Scientist: A tryptophan, flanked by a cysteine and a histidine, stands out at this site on an HTH LuxR-type domain-containing protein from unclassified Planctomycetota. We have the target, possibly just one domain, and a nanobody, each numbered sequentially.

Target: MVFSAKYWDYLKKCWHLTPREIQIAKLVCMGLDNSRIGKKTGISYNTVRAHLVNIFRKMGVKGKAGLILGFIEAIQKTKF

Starting nanobody: EVQLVESGGGLVQAGGSLRLSCVASGIDVSTSRMAWYRQPPGNERDWVATIAGDTTGYADSVKGRFTVSRDNAKNTLYLQMNSLEPEDTATYYCWDPFNRIWGQGTLVTVSS

This is the structural model for those sequences.
């Protein structure tokens, strides 16, 4: 699932995600697994996992499915 | 209109405790996703804790010492801070991510 660039800035601001965190969240929404995310971003698999845990904690969600649903909820509540 | 008002900050010695409050109006705290952030002097705002439904999350630096909770009858979000350290000195803000609003903040100063 890919959202427009306007939504990514909004989503980043909703949870004050770091530039790395929103980059990783985008790739999750595109359906990449942690190994491919690591390859695309130039960081290790374990570092990807650490970022994801932080994103999940900040958003108050469980797992990648929760991340995606939380983003959808935020987009549904905004008017652009 | 949504408003968030923080209170409960003050000066406390290291090892002490404080409970911060965030009284909300214009939103229903019981159904909201809300968070606490803090801004140490001269630094950016850092995430502290989140409460969303039955799920809570904590920054590693406060885990085990801080507890986020809410009182739905008073439409109020709380942050219980125990075993305070000088590094916890900051202005604390509550945050509503969907309305993207902050409160005015409440200053916590932890002396050694």
């Amino acid at each position: 699932m890919v959202f427009s660039a306007k939504y990514w800035d909004y989503l980043k601001k909703c949870w004050h995600l770091t530039p790395r965190e929103i980059q990783i969240a985008k790739l999750v929404c595109m359906g990449l697994d942690n190994s491919r995310i690591g390859k695309k971003t130039g960081i290790s698999y374990n570092t990807v996992r650490a970022h994801l845990v932080n994103i999940f904690r900040k958003m108050g969600v469980k797992g990648k499915a929760g991340l995606i649903l939380g983003f959808i909820e935020a987009i549904q509540k905004t008017k652009f | 209109e949504v408003q968030l008002v923080e209170s409960g900050g003050g000066l406390v010695q290291a090892g002490g405790s404080l409970r911060l409050s965030c009284v909300a109006s214009g939103i229903d705290v019981s159904t909201s996703r809300m968070a606490w952030y803090r801004q140490p002097p001269g630094n950016e705002r850092d995430w502290v804790a989140t409460i969303a439904g039955d799920t809570t999350g904590y920054a590693d630096s406060v885990k085990g010492r801080f507890t986020v909770s809410r009182d739905n009858a008073k439409n109020t979000l709380y942050l219980q801070m125990n075993s305070l350290e000088p590094e916890d000195t900051a202005t604390y803000y509550c945050w509503d991510p969907f309305n993207r609003i902050w409160g005015q903040g409440t200053l916590v100063t932890v002396s050694s």

Colleague: That tryptophan is W15. The binder's CDR3 loop covers it and nearby helical residues, while CDR2 and the framework meet the target's R57 to G60. All structures and outcomes here come from computation, with nothing measured.

Scientist: Take the binder mutant with T to W at position 50 and P to V at position 97. Is predicted binding better or worse?

Colleague: Far worse. T50 in CDR2 hydrogen-bonds to the backbone of target K58, and P97 in CDR3 rests on target C14 and W15. Tryptophan may be too bulky, but the mutant has no reliable pose to show which mutation matters.

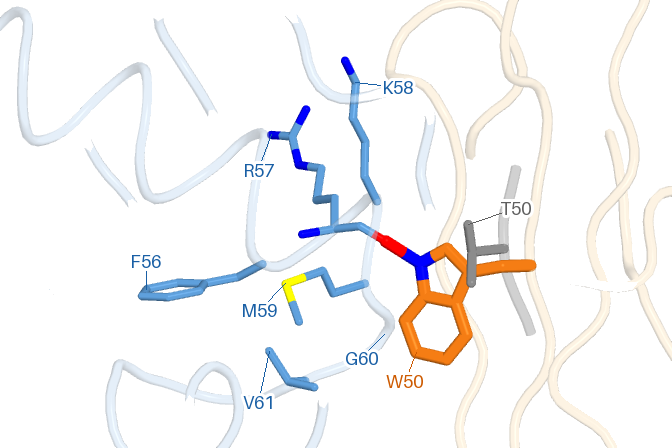
T to W at position 50 near target K58 and M59, with the old side chain gray, the new orange and target residues blue. Throughout, dashed lines are the polar contacts of just the one model drawn; the text follows the consensus of the predictions, so the two can differ.

Scientist: Do P to R at position 97 and F to N at position 98 cost us anything?

Colleague: Yes, a great deal of predicted binding. F98 in CDR3 lies against target W15, E73, A74 and K77. The placement becomes uncertain, perhaps because polar replacements cover that patch poorly.

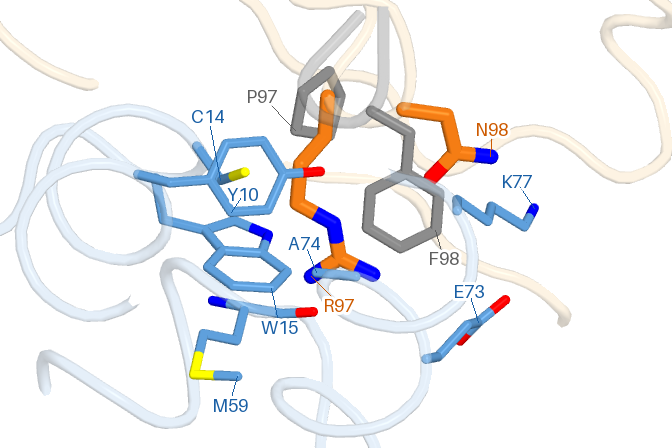
P to R at position 97 and F to N at position 98, overlaid on the earlier pose near target W15 and E73.

Scientist: Do R to T at position 33 and P to L at position 97 bring stronger modelled binding?

Colleague: No, it weakens sharply, with no dependable pose. R33 in CDR1 forms a salt bridge with target E73 and hydrogen-bonds to the M59 backbone. Threonine lacks that charge and reach, though leucine could also contribute.

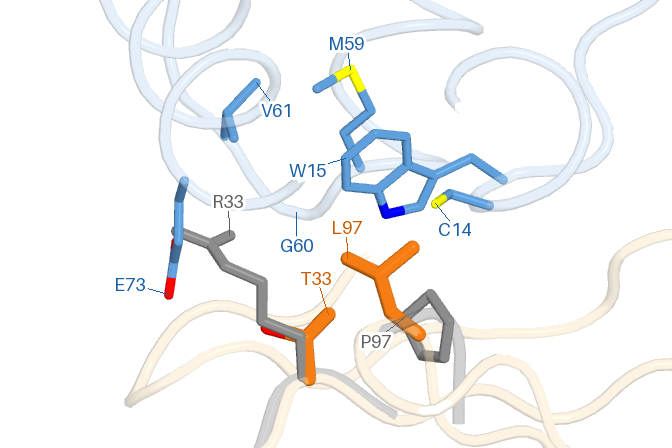
R to T at position 33 and P to L at position 97, overlaid on the earlier pose near target W15 and E73.

Scientist: Evaluate A to G at position 52 with F to N at position 98.

Colleague: A worse binder, by prediction. The mutations remove the CDR2 methyl touching target G60 and the ring covering W15. Either could matter, and the new contacts are uncertain.

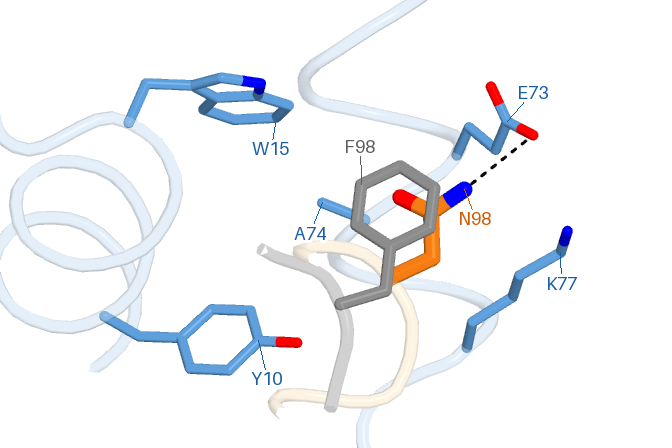
F to N at position 98 near target W15, E73 and K77.

Scientist: Would Y to D at position 58 and P to F at position 97 strengthen the predicted grip?

Colleague: No, they weaken it. Binder Y58 in CDR2 only grazes target R57. Phenylalanine might crowd proline's place against C14 and W15, but without a trustworthy pose that is a guess.

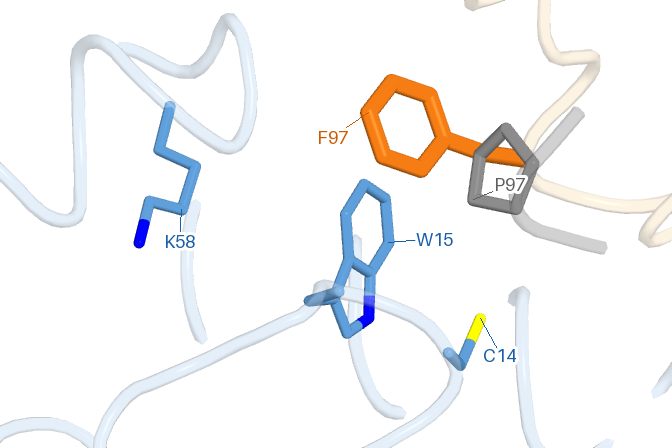
P to F at position 97 near target C14 and W15.

Scientist: Is the mutant with P to M at position 97 and F to D at position 98 better or worse?

Colleague: Predicted binding drops steeply, and no clear pose emerges. Aspartate would put a negative charge near target E73 and strip cover from W15, although methionine's part is unknown.

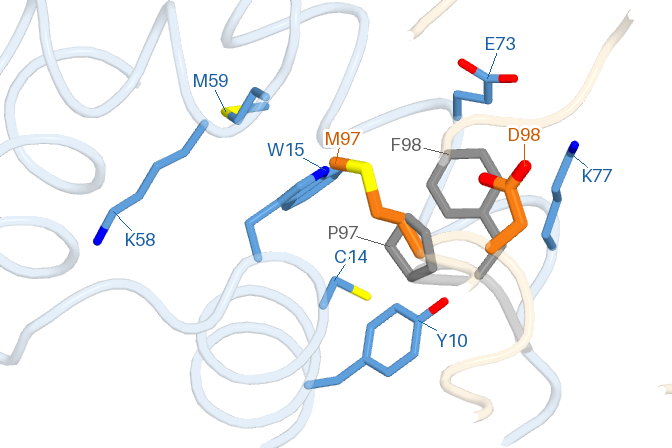
P to M at position 97 and F to D at position 98, overlaid on the earlier pose near target W15 and E73.

Scientist: Is there a cost to T to N at position 55 with F to L at position 98?

Colleague: No, predicted binding gains, and this becomes the working design. Where T55 in CDR2 simply touched target G60, asparagine also hydrogen-bonds to its backbone and reaches K62. Leucine keeps phenylalanine's contacts, and its own backbone bonds to target Y10. Binder R100 also picks up target C14. The two mutations share the credit.

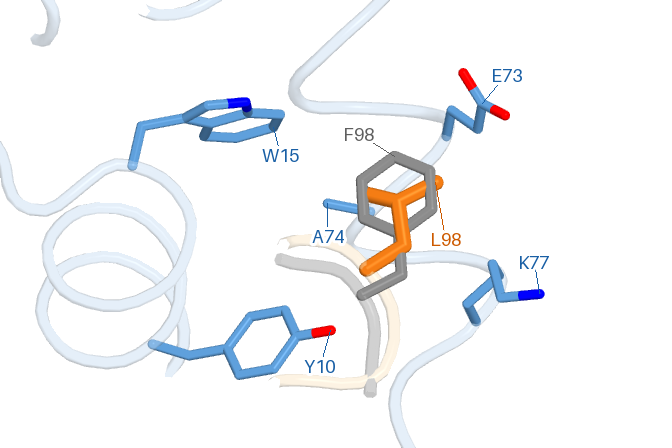
F to L at position 98 near target Y10, W15 and E73.

Scientist: Do N to F at position 55 and L to F at position 98 bring stronger binding than the working design's?

Colleague: No, modelled binding weakens. F55 lies against target R57 and G60, and F98 covers its former patch, but the hydrogen bonds to G60 and Y10 disappear. Packing alone apparently cannot replace them.

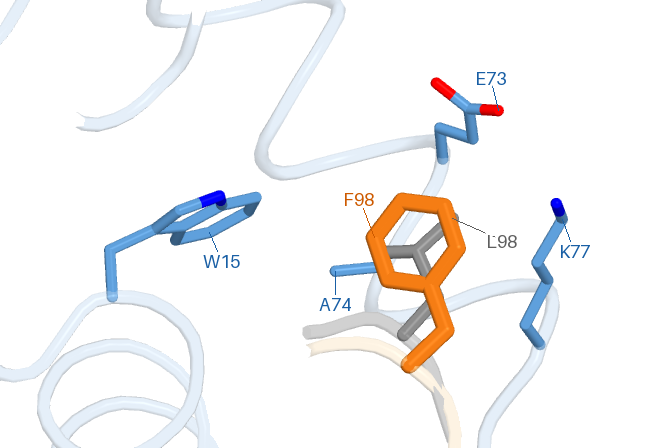
L to F at position 98 near target W15, E73 and A74.

Scientist: How do you rate R to Y at position 33 with L to F at position 98?

Colleague: A much worse predicted binder, with no settled pose. Tyrosine cannot form the salt bridge to target E73. The starting design held its pose with F98, which casts suspicion on losing arginine.

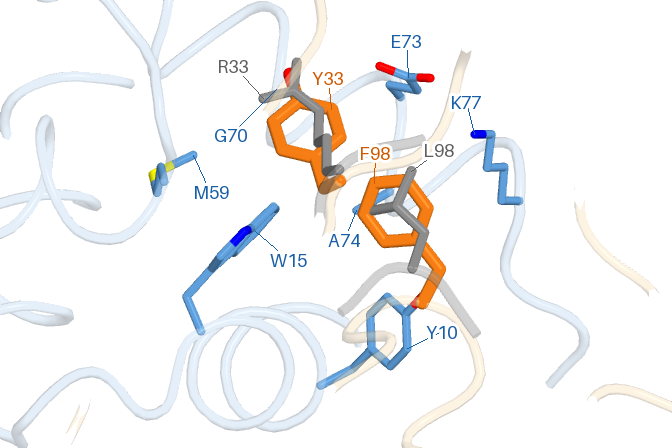
R to Y at position 33 and L to F at position 98 near target W15, M59 and E73.

Scientist: Would L to V at position 98 and N to D at position 99 tighten the grip?

Colleague: No, the predicted grip loosens greatly, and the placement is doubtful. Valine may be too short to span target W15 through K77. N99 in CDR3 only brushes K77, and any attraction from aspartate seems insufficient.

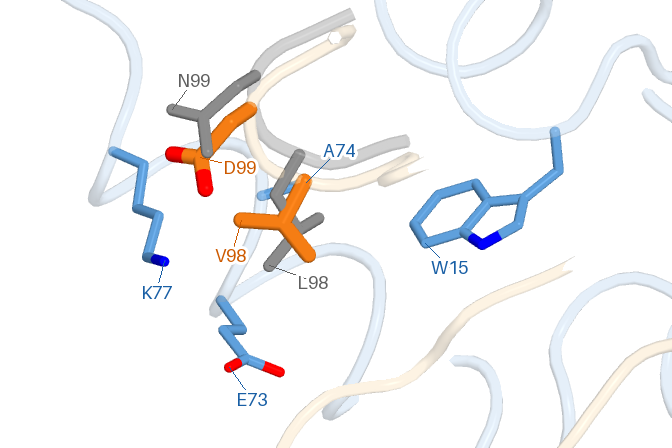
L to V at position 98 and N to D at position 99 near target W15 and K77.

Scientist: Does P to S at position 97, alone, bind better or worse?

Colleague: Better, by prediction, so serine joins the working design. It stays against target W15 but loses the C14 packing, and binder R33 loses its bond to M59. Those contacts don't explain the gain. Perhaps replacing rigid proline lets the loop settle.

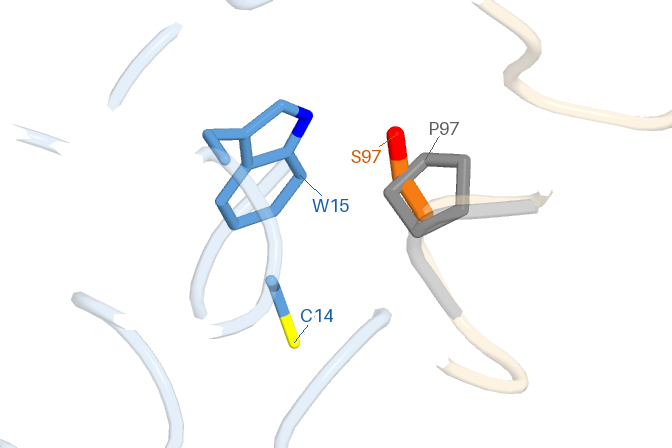
P to S at position 97 near target C14 and W15.

Scientist: Do we lose anything with D to S at position 54 and R to Q at position 100?

Colleague: No, predicted binding improves, and both carry forward. Q100 in CDR3 keeps arginine's packing on target Y10, K13 and C14 and adds a hydrogen bond to the Y10 backbone. Binder R33 regains its M59 bond. Dropping a positive charge beside K13 may help. Position 54 in CDR2 makes no lasting contact either way, but could act indirectly.

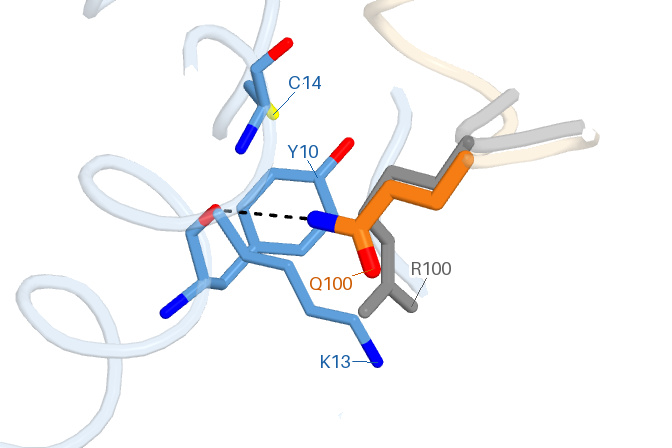
R to Q at position 100 near target Y10, K13 and C14.

Scientist: Does stronger binding result from T to H at position 50 and Q to M at position 100?

Colleague: No, it is predicted to be far weaker, with no convincing pose. Histidine may crowd target K58, and methionine lacks the amide that bonds to Y10.

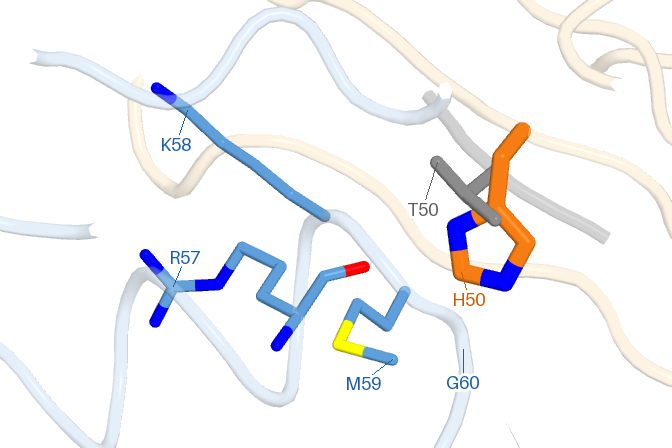
T to H at position 50 near target K58 and M59.

Scientist: Evaluate G to S at position 57 with S to A at position 97.

Colleague: A worse binder, as modelled. Binder G57 in CDR2 hardly meets target R57, while serine packs there and bonds to its backbone. However, S97 in the working design now hydrogen-bonds to the target's C14 backbone, and alanine only packs on C14 and W15. Binder R33 loses its M59 bond, and N55 cedes its packing on G60 to A52. The losses seem to outweigh the gains.

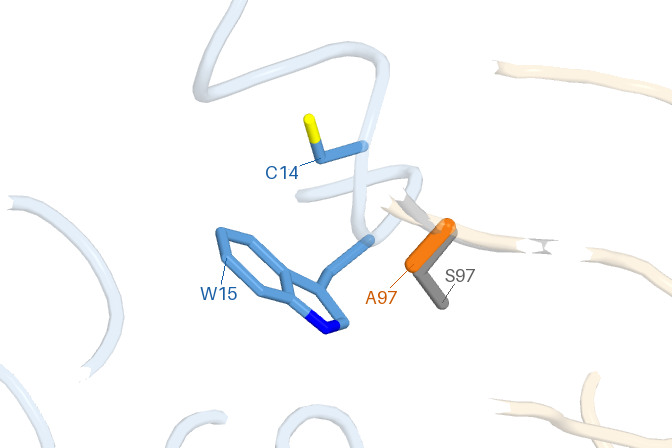
S to A at position 97 near target C14 and W15.

Scientist: Would T to F at position 50 and L to P at position 98 firm up the grip?

Colleague: No, it is predicted to weaken drastically, leaving the pose unresolved. Phenylalanine lacks a hydroxyl for target K58, and proline lacks the backbone NH that may bond to Y10.

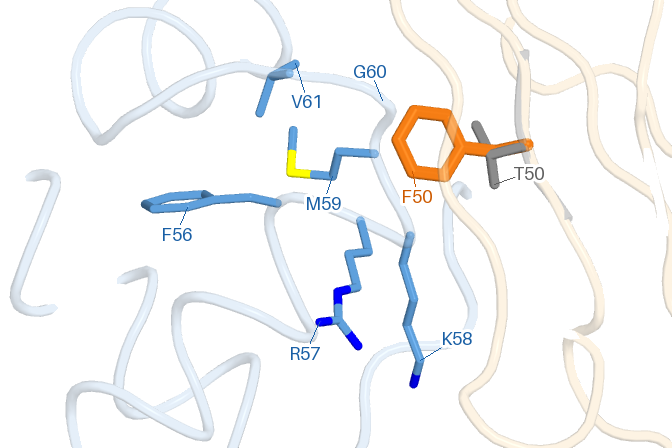
T to F at position 50, overlaid on the earlier pose near target K58 and M59.

Scientist: Is G to Q at position 57 better or worse on its own?

Colleague: Predicted binding is far worse, with no credible pose. Glycine's faint contact with target R57 doesn't explain that. The spot may need glycine's small size or backbone freedom.

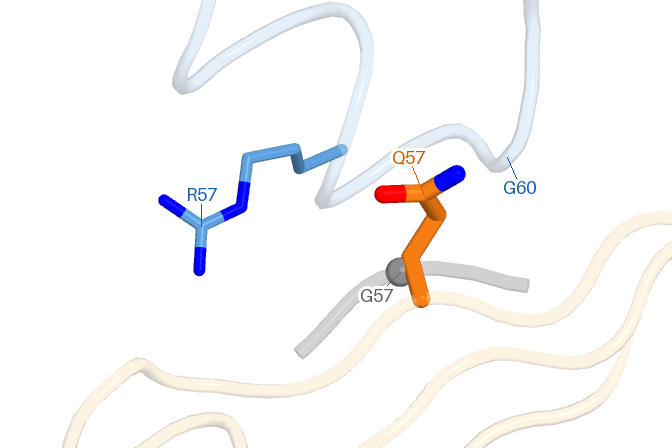
G to Q at position 57 near target R57 and G60.

Scientist: Which design comes out best?

Colleague: The working design with S54, N55, S97, L98 and Q100. Its predicted binding is far better than the start's, and its interface is modelled confidently.

Final nanobody: EVQLVESGGGLVQAGGSLRLSCVASGIDVSTSRMAWYRQPPGNERDWVATIAGSNTGYADSVKGRFTVSRDNAKNTLYLQMNSLEPEDTATYYCWDSLNQIWGQGTLVTVSS

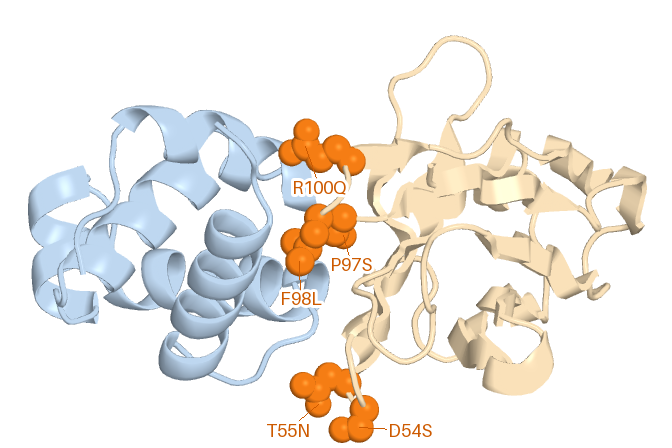
The final complex, with the target pale blue, the binder pale orange and mutated side chains as orange spheres.

Scientist: What does this target want from a binder?

Colleague: The predictions favor polar side chains that reach its backbone: binder T50 to K58, N55 to G60, S97 to C14 and Q100 to Y10. They also favor leucine at 98 across the W15 patch and arginine at 33 opposite E73. Binder Y37, W95 and W102 pack around target H16, while W47 and D60 meet R57, though none of these was varied.

They disfavor rings at binder position 50, large residues at 97, polar or shorter ones at 98, and replacing R33 or G57. Only serine at 97 and glutamine at 57 were tried alone, so the other preferences are inferred from pairs.